The binder covers a helical face of its target, the DUF357 domain-containing protein from Micrarchaeota archaeon. The middle of this face is largely hydrophobic, built from aromatic side chains, a methionine and small residues, and charged and polar side chains lie around it. The binder is a nanobody (VHH) that reaches the face with all three of its CDR loops. All structures here are computed, and each effect is a structure prediction model's judgment of the interface, with no experimental confirmation.

Target sequence: MQKSRAEKSLKKLYSRIDDSKSLGHHSRYPDVFNLAMQYAGDAAYYFKKEDYFSSFGCSDYAYGLLDALLILEGKKGDFPE

Starting nanobody, the first reference: QVQLQESGGGLVQAGDSLRLSCAASGRTFSINEMGWFRQAPGKEREFVAGIDWFGIITHYADFVKGRFTISRDNVKNTVYLQMNSLKPEDTAVYYCAAAREFSFDLTVETIDYWGQGTQVTVSS

Folding the sequences together gives this model.
């Protein structure tokens, strides 16, 4: 159950990373984007260690950071989830 | 666009090791997963191994049974397949693959870019 939630969260996160990369967020908001990528790397690390609780937490936080960039630019409706 | 170039294939003996390389160029920042597929004569192209953007999450087809290891060097934009304890049934053309979307279940349909392939032949 925790593994399944962590898998779904990571897949969602990677989809949002693709969205942010396509929109150039890494250039316009480097501090937020880089922090999100740091947490994405942590999510992958914890997933590999089978610490699915920590993986899910890191993944969800990273997702929220990137989602906020969509909201800030008025693009949330273009990338619902 | 993304270009993928495999290298490192060849003829080896059963039990030998071989390392394949796949250099990615072009819009590589857009790639979130890379991997390897293989195709033996008269068979369908099948998944071998996959690795995420960070080089941390790896997954393998069941037939690998710990003999192959996928790894990634993001500085060189290169992915490797270390193949140990090779068997004649590993004989195939090996294809590098790249996808924009990460998936725990890579299939031919999920791949956005393919390499040209490199031949691996394992003799008895």
């Amino acid at each position: 159950m925790q593994k399944s939630r962590a898998e779904k969260s990571l897949k969602k996160l990677y989809s949002r990373i693709d969205d942010s990369k396509s929109l150039g967020h890494h250039s316009r908001y480097p501090d937020v984007f880089n922090l999100a990528m740091q947490y994405a790397g942590d999510a992958a690390y914890y997933f590999k260690k089978e610490d699915y609780f920590s993986s899910f937490g890191c993944s969800d936080y990273a997702y929220g950071l990137l989602d906020a960039l969509l909201i800030l630019e008025g693009k949330k409706g273009d990338f619902p989830e | 666009q993304v270009q993928l170039q495999e290298s490192g294939g060849g003829l080896v003996q059963a039990g030998d090791s071989l390392r394949l390389s796949c250099a990615a160029s072009g819009r590589t920042f857009s790639i979130n997963e890379m991997g390897w597929f293989r195709q033996a004569p008269g068979k369908e192209r099948e998944f071998v191994a996959g690795i995420d953007w960070f080089g941390i999450i790896t997954h393998y087809a069941d037939f690998v049974k710990g003999r192959f290891t996928i790894s990634r060097d993001n500085v060189k934009n290169t992915v490797y397949l270390q193949m140990n304890s090779l068997k004649p049934e590993d004989t195939a053309v090996y294809y590098c693959a790249a996808a924009r979307e990460f998936s725990f279940d890579l299939t031919v349909e999920t791949i956005d870019y393919w390499g040209q392939g490199t031949q691996v032949t394992v003799s008895s």

Residues are numbered sequentially along each chain shown, not by an antibody scheme. In the starting model, CDR1 sat near target residues Lys21, His26 and Phe33. CDR2 ran from Tyr14 across Met37, Ala40 and Gly41 to Ala44, Tyr45, Phe47 and Lys48. CDR3 lay near Glu7, Tyr14, Asp18 and Ser22.

Mutant 1: F29S with I57Y

The mutations fell in CDR1 and CDR2. Binder Phe29 lay against target Lys21, His26 and Phe33, and its backbone hydrogen-bonded to Lys21. Binder Ile57 sat against Ala44 and Phe47. The mutant ranked much lower than the reference, which was kept. The model no longer placed the binder with confidence, so no new contacts could be read. One plausible factor is that serine is too small and polar to replace the phenylalanine surface, but the two mutations were not separated.

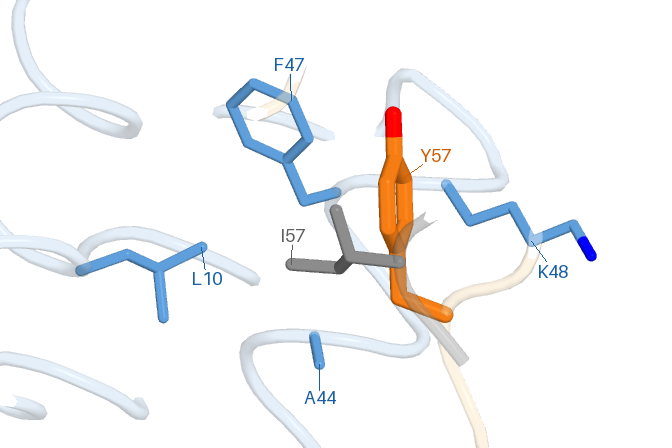
Close-up of I57Y near target residues Leu10, Ala44, Phe47 and Lys48, with the old side chain in gray, the new one in orange and the target's residues in blue. These views use one predicted model apiece and draw its polar contacts as dashes; the text counts only contacts that most of the models share.

Mutant 2: I56E with F102D

Ile56 in CDR2 rested on target Ala44, Tyr45 and the side chain of Lys48, while Phe102 in CDR3 lay against Tyr14. Both were replaced by acidic residues. This was a far poorer predicted binder, and the reference stood. No trustworthy placement came back for either new side chain. Putting negative charge where two hydrophobic side chains had been buried against the target probably carried a cost, even with Lys48 close to position 56.

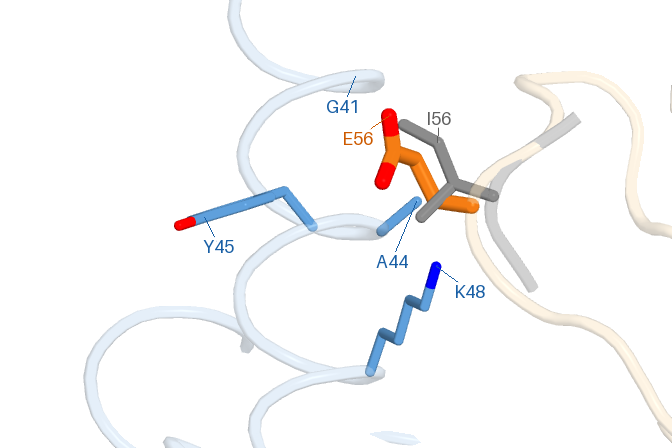
Close-up of I56E with target residues Gly41, Ala44, Tyr45 and Lys48.

Mutant 3: I56L with F104S

Ile56, touching Ala44, Tyr45 and Lys48, became leucine, a side chain of similar size and character. In CDR3, Phe104, which lay against target Glu7 and Phe47, became serine. By the model, the pair was much less likely to bind, and neither mutation was carried forward. The predicted placement was too uncertain to give contacts. The loss of the aromatic ring at 104 looks like the more drastic change, though this mutant alone could not assign the blame.

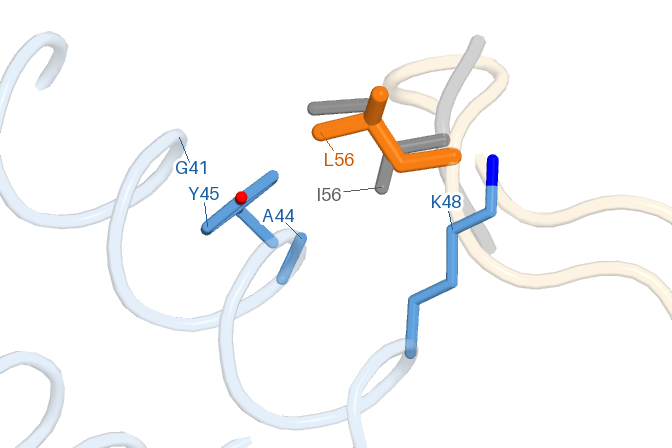
Close-up of I56L with target residues Gly41, Ala44, Tyr45 and Lys48.

Mutant 4: W53R with E101R

Trp53 in CDR2 lay against target Tyr14. Glu101 in CDR3 was near target Asp18, an unfavorable pairing of two negative charges. Arginine was placed at both positions. The mutant ranked worse, by a clear margin but not an extreme one, and the reference did not change. Arg53 still touched Tyr14, but Arg101 formed no lasting contact with the target. Phe104 gained Lys11, while Phe29 lost His26 and Phe33, and Asn32 lost its hydrogen bond to Lys21. Reversing the charge at 101 may have helped little because the new side chain did not settle against Asp18.

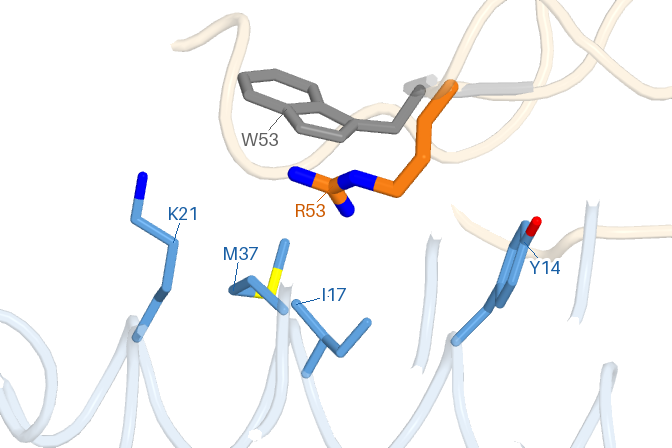
Close-up of W53R with target residues Tyr14, Ile17, Lys21 and Met37.

Mutant 5: R100L with F104Y

Arg100 in CDR3 formed a salt bridge with target Asp18 and a hydrogen bond to Ser22. Phe104 again lay against Glu7 and Phe47. Leucine removed the charge at 100, and tyrosine added a hydroxyl at 104. The model predicted much weaker binding, so the reference was retained. It offered no reliable pose from which to read contacts. Either the lost charge pairing or the extra polar group could have contributed.

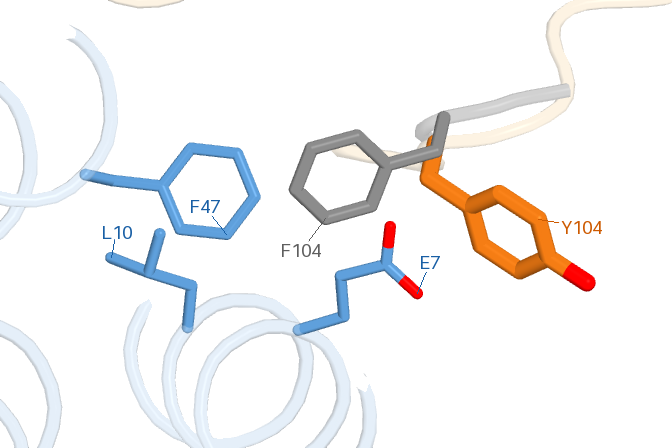
Close-up of F104Y, laid onto the earlier design's pose, with target residues Glu7, Leu10 and Phe47.

Mutant 6: I56L with R100L

Here the leucine at 100, which removed the salt bridge to Asp18 and the hydrogen bond to Ser22, was paired with I56L in CDR2, where isoleucine touched Ala44, Tyr45 and Lys48. The mutant ranked about level with the reference, which was not replaced. Leu56 kept all three of the isoleucine's contacts, and Leu100 only grazed Asp18. The salt bridge therefore seems to matter less to the model than its chemistry suggests. That shifts some suspicion for the previous mutant onto F104Y, unless I56L offset a loss here.

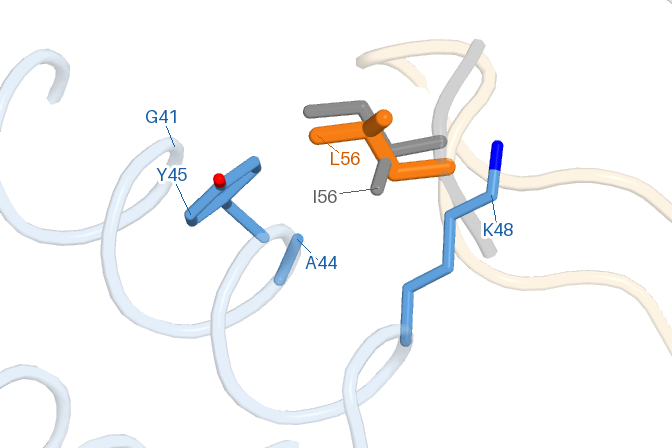
Close-up of I56L with target residues Gly41, Ala44, Tyr45 and Lys48.

Mutant 7: D52E with F102I

Asp52 in CDR2 hydrogen-bonded to target Tyr14 and lay against it, and Phe102 in CDR3 covered the same tyrosine. Glutamate lengthened the first side chain, and isoleucine replaced the ring of the second. The pair ranked far below the reference and was set aside. Glu52 kept the hydrogen bond, and Ile102 touched both Lys11 and Tyr14. Phe104 gained Leu10 and Lys11, but Phe29 lost His26 and Phe33, and Asn32 lost its hydrogen bond to Lys21. The missing aromatic ring at 102 may have weakened the fit to Tyr14, although local contact survived.

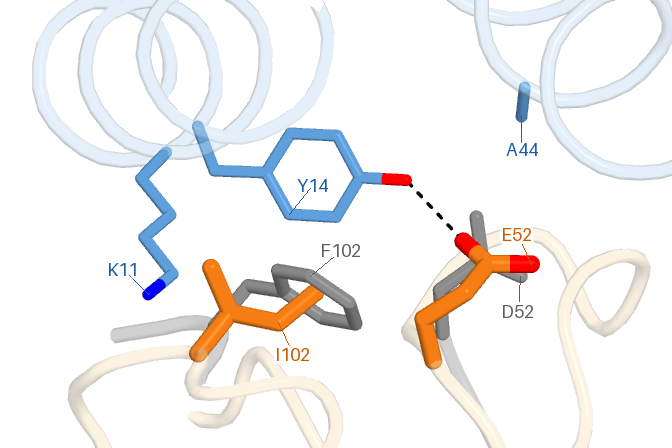
Close-up of D52E and F102I with target residues Lys11, Tyr14 and Ala44.

Mutant 8: N32L with I56S

Asn32 in CDR1 lay against target Tyr14 and hydrogen-bonded to Lys21. Ile56 had its usual place on Ala44, Tyr45 and Lys48. The mutations exchanged character: the polar residue became hydrophobic and the hydrophobic one became small and polar. The result was a much poorer predicted binder, and the reference remained in place. The binder could not be positioned confidently. Leucine cannot make the side-chain hydrogen bond open to asparagine, and serine offers little hydrophobic surface, so either change may have hurt.

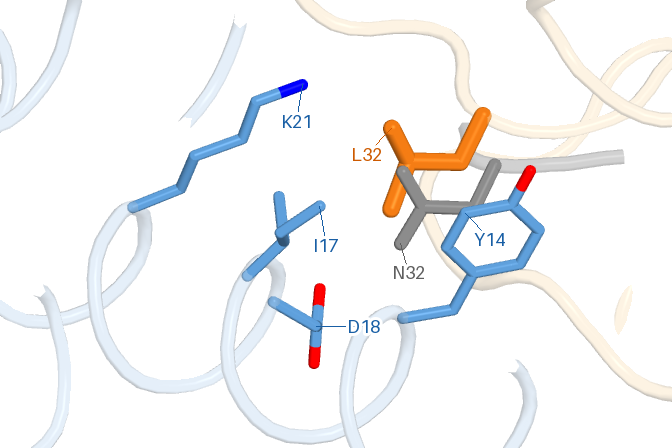
Close-up of N32L with target residues Tyr14, Ile17, Asp18 and Lys21.

Mutant 9: D52G with R100K

Glycine removed the Asp52 side chain, which had contacted and hydrogen-bonded to Tyr14. Lysine replaced Arg100, the partner of Asp18 and Ser22, and kept its positive charge. The mutant was far less likely to bind, by the model, and the reference was unchanged. No dependable contacts emerged. Since the charge at 100 was conserved, the loss of the whole side chain at 52 is the likelier cause, but that remains an inference.

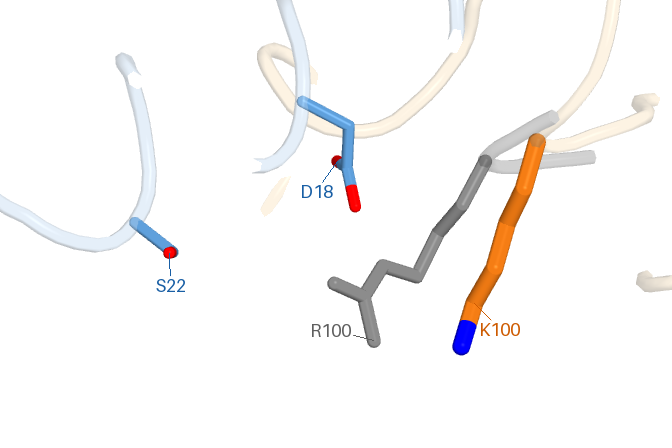
Close-up of R100K with target residues Asp18 and Ser22.

Mutant 10: I56T with R100I

Ile56, on Ala44, Tyr45 and Lys48, became the more polar threonine. Arg100, bound to Asp18 and Ser22, became isoleucine. Predicted binding was much weaker, and both mutations were dropped. Thr56 still reached Ala44 and Lys48 but lost Tyr45, and Ile100 made only marginal contact with Asp18. Elsewhere, Trp53 came away from Tyr14, Phe54 lost Met37, and Glu101 was no longer close to Asp18. Threonine's smaller hydrophobic surface may have loosened CDR2, though the change at 100 could also have played a part.

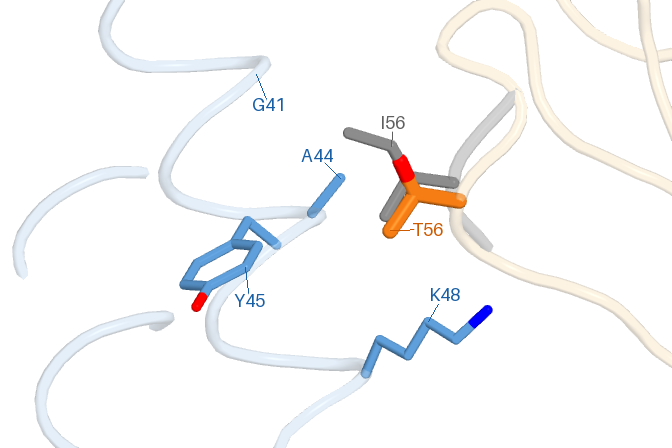
Close-up of I56T with target residues Gly41, Ala44, Tyr45 and Lys48.

Mutant 11: I56L with E101I

Leucine was placed at 56, over Ala44, Tyr45 and Lys48, and isoleucine replaced Glu101, whose negative charge lay near that of Asp18. The mutant ranked better than the reference and took its place, carrying both mutations forward. Leu56 held the same three target residues, Ile101 now rested against Asp18, and Phe104 gained Leu10. Relief of the repulsion between Glu101 and Asp18 is a reasonable explanation, but the gain belongs to the pair.

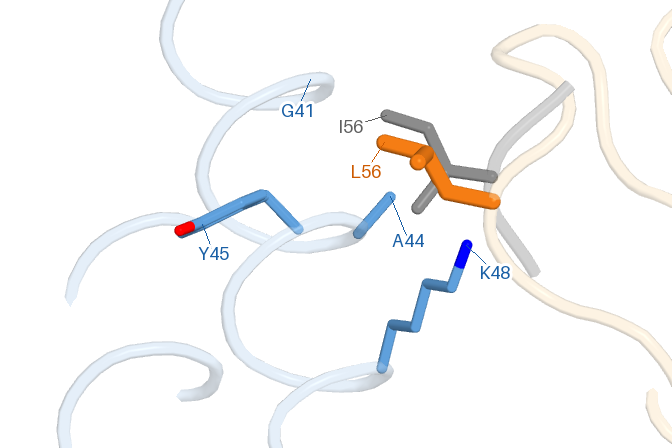
Close-up of I56L with target residues Gly41, Ala44, Tyr45 and Lys48.

Mutant 12: I57V with F102S

In the new reference, Ile57 touched target Leu10, Ala44 and Phe47, and Phe102 lay against Tyr14. Valine shortened the first side chain, and serine removed the ring of the second. The mutant ranked much worse, leaving the reference as it was. Val57 kept only Ala44. Ser102 still met Tyr14, and Phe104 moved onto that tyrosine too, but Asn32 and Trp53 lost it, and Arg100 no longer lay against Asp18. The smaller side chains probably left hydrophobic surface uncovered.

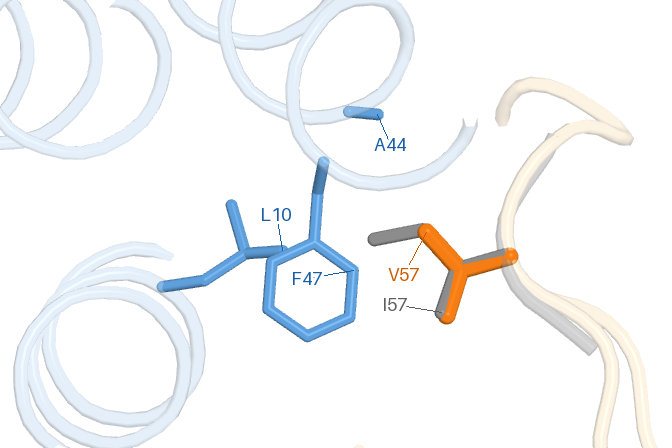
Close-up of I57V with target residues Leu10, Ala44 and Phe47.

Mutant 13: F54W with L56F

Both mutations enlarged CDR2 side chains. Phe54 lay across Tyr14, Met37, Ala40, Gly41 and Ala44, and Leu56 covered Ala44, Tyr45 and Lys48. This was a far poorer predicted binder, so the reference was kept. Trp54 held all its former partners except Ala44, and Phe56 held all of its own. The losses came nearby: Trp53 left Tyr14, Ile57 left Leu10, and Arg100 lost its hydrogen bond to Ser22. The added bulk may have pushed neighboring residues out of place.

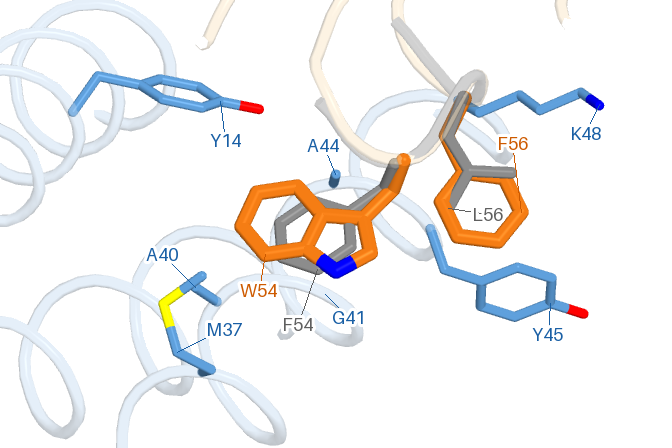
Close-up of F54W and L56F with target residues Tyr14, Met37, Ala40, Gly41, Ala44, Tyr45 and Lys48.

Mutant 14: I57L with F104W

Ile57, on Leu10, Ala44 and Phe47, became leucine. Phe104, on Glu7, Leu10, Lys11 and Phe47, became tryptophan. The model predicted tighter binding than for the reference, and the mutant became the new one with both mutations retained. Leu57 preserved its three contacts. Trp104 lay against Glu7, Leu10 and Phe47, and its side chain hydrogen-bonded to the backbone of Glu7; Ile101 also reached Ser15. Tryptophan's larger aromatic surface may have helped, but I57L was never tested apart from it.

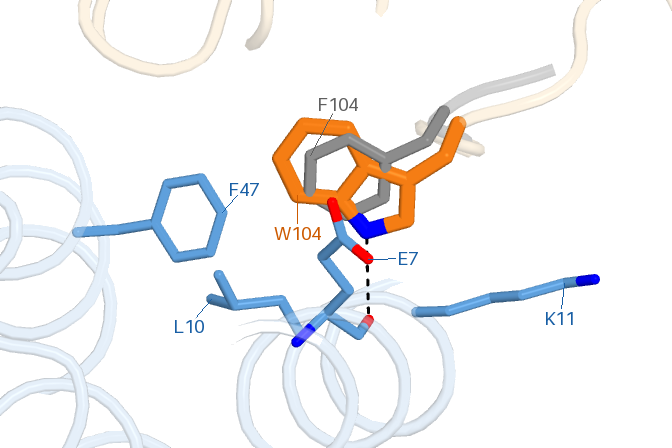
Close-up of F104W with target residues Glu7, Leu10, Lys11 and Phe47.

Mutant 15: F29Y with I101P

Tyrosine added a hydroxyl to Phe29, the CDR1 residue near Lys21, His26 and Phe33. Proline replaced Ile101, which touched Tyr14, Ser15 and Asp18. The mutant ranked far lower, and the reference stayed. The model was not sure enough of the pose to show contacts. Proline restricts the backbone and could have disturbed CDR3, but the mutation at 29 was not ruled out.

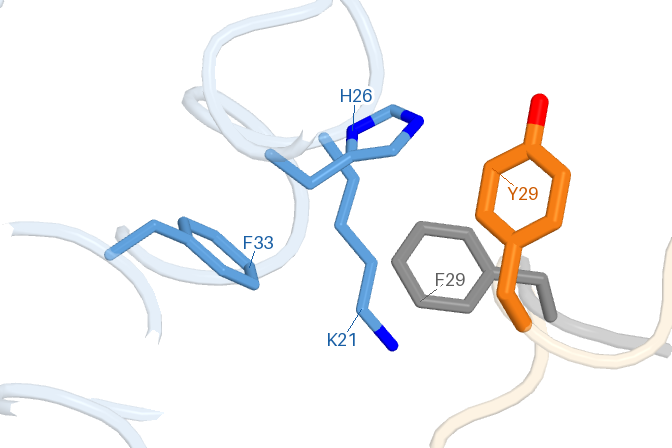
Close-up of F29Y with target residues Lys21, His26 and Phe33.

Mutant 16: F29Y with D52N

The same tyrosine at 29, facing Lys21, His26 and Phe33, was combined with asparagine at 52, where aspartate hydrogen-bonded to Tyr14. Asparagine is close to aspartate in size but carries no charge. Again the model expected much weaker binding, and neither mutation was kept. The placement was once more unreliable. F29Y was common to this mutant and the previous one, which makes its added polar group suspect without proving it responsible.

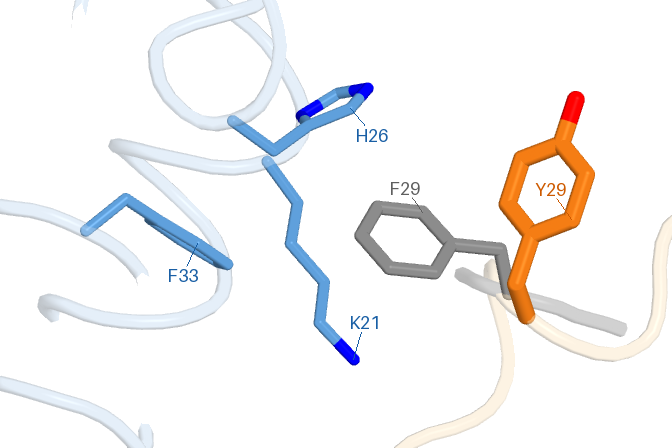
Close-up of F29Y, laid onto the earlier design's pose, with target residues Lys21, His26 and Phe33.

Mutant 17: S103N with I111V

Both positions were in CDR3. Ser103 made only slight contact with target Lys11, and Ile111 had no lasting contact with the target. The mutant was a better predicted binder than the reference and replaced it, with both mutations carried forward. Asn103 still met Lys11 only lightly, and Val111 remained off the target. Trp104 gained Lys11 but lost its hydrogen bond to Glu7, while Ile101 gave up Tyr14 and Ser15. These contacts do not explain the improvement.

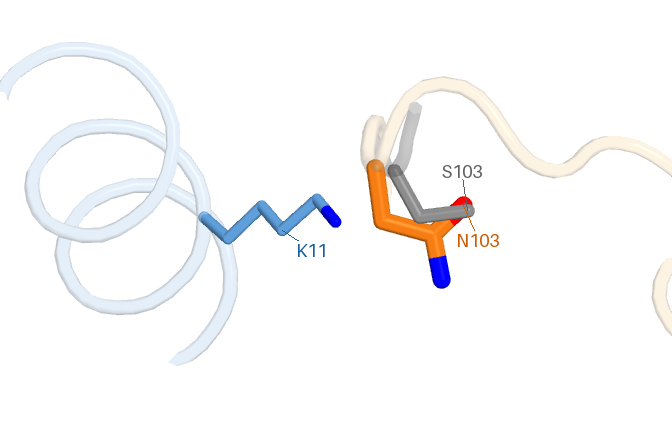
Close-up of S103N with target residue Lys11.

Mutant 18: S30L with F54L

Ser30 in CDR1 lay at the edge of the interface, only just meeting Lys21. Phe54 in CDR2 lay on Tyr14, Met37, Ala40 and Gly41. Both became leucine. The mutant ranked much worse than the reference, which was retained. No pose was firm enough to reveal contacts. Loss of the aromatic ring at 54 is a likely contributor, since that residue had much the larger role, but S30L cannot be excluded.

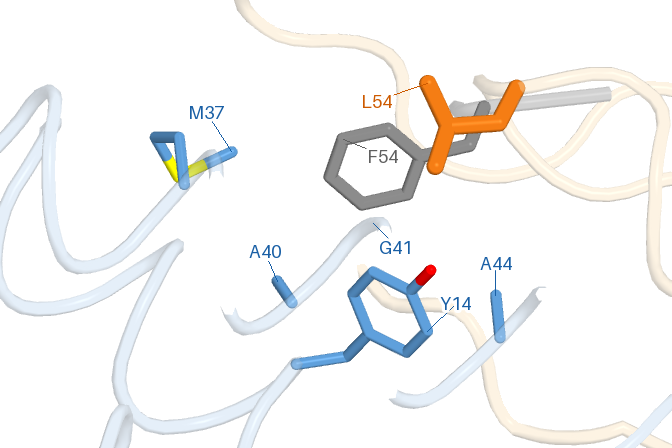
Close-up of F54L with target residues Tyr14, Met37, Ala40, Gly41 and Ala44.

Mutant 19: L57E with N103D

Leu57 rested on target Ala44 and Phe47, and Asn103 lightly touched Lys11. Each was replaced by an acidic residue. By the model, this mutant was far less likely to bind, and the reference held. The new side chains could not be located confidently. Negative charge at 57, facing a hydrophobic patch, is the likelier problem; at 103 it would at least have been near a positively charged lysine.

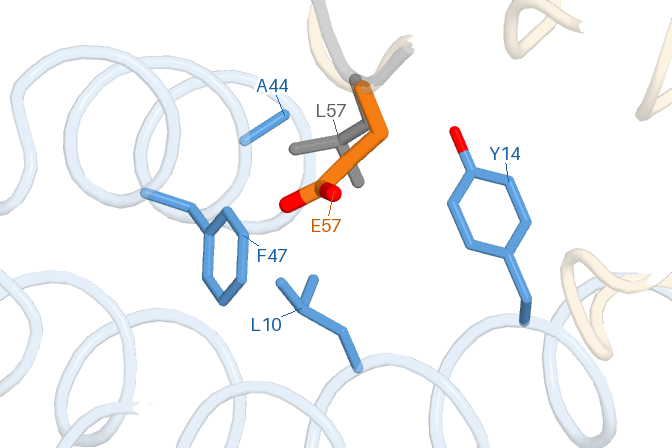
Close-up of L57E, laid onto the earlier design's pose, with target residues Leu10, Tyr14, Ala44 and Phe47.

The best design

The best design was mutant 17, which carried I56L, I57L, E101I, S103N, F104W and I111V. It ranked far better than the starting nanobody, and its interface was predicted with confidence.

Final nanobody: QVQLQESGGGLVQAGDSLRLSCAASGRTFSINEMGWFRQAPGKEREFVAGIDWFGLLTHYADFVKGRFTISRDNVKNTVYLQMNSLKPEDTAVYYCAAARIFNWDLTVETVDYWGQGTQVTVSS

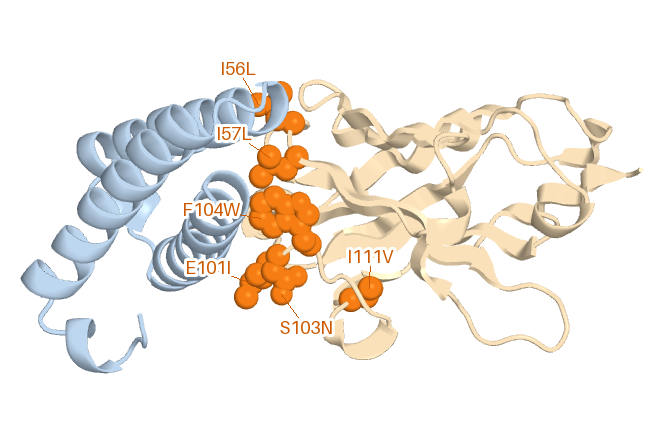
The whole final complex, with the target in pale blue, the binder in pale orange and the side chains that differ from the start as orange spheres.

What this target favors in a binder

The predictions favor a broad hydrophobic contact with a few well-placed polar ones. Most mutations were tested in pairs, so these lessons describe tendencies.

In CDR2, the predictions favor phenylalanine at 54, over Tyr14, Met37, Ala40 and Gly41; mutants with the larger tryptophan or the non-aromatic leucine ranked much lower. At 56, beside Ala44, Tyr45 and Lys48, isoleucine and leucine both served, whereas mutants with acidic, small polar or bulky aromatic residues ranked far lower. Position 57, facing Ala44 and Phe47, likewise suits isoleucine or leucine, and the mutants with valine, tyrosine or glutamate there all did much worse.

In CDR3, position 104 favors a large, mainly hydrophobic aromatic residue near Glu7, Leu10, Lys11 and Phe47. Tryptophan was part of an improvement, while mutants with serine or tyrosine fell far behind. Phenylalanine at 102, against Tyr14, is best kept, since no replacement tested there ranked well. At 101, the predictions favor an uncharged hydrophobic residue beside Asp18; isoleucine came with a gain, but arginine and proline did not.

Tyr14 also appears to want the aspartate at 52, as mutants with glutamate, asparagine or glycine all ranked far lower. In CDR1, Phe29 and Asn32 are safest left alone, though the evidence at 32 is a single mutant. Trp53 rests on similarly thin support. The salt bridge from Arg100 to Asp18 is a reasonable feature to keep, yet one mutant without it ranked level with its reference, so it looks helpful at most.

The main things to avoid are acidic side chains facing the hydrophobic patch, negative charge beside Asp18, and changes that strip away or overfill the aromatic contacts around Tyr14 and Met37.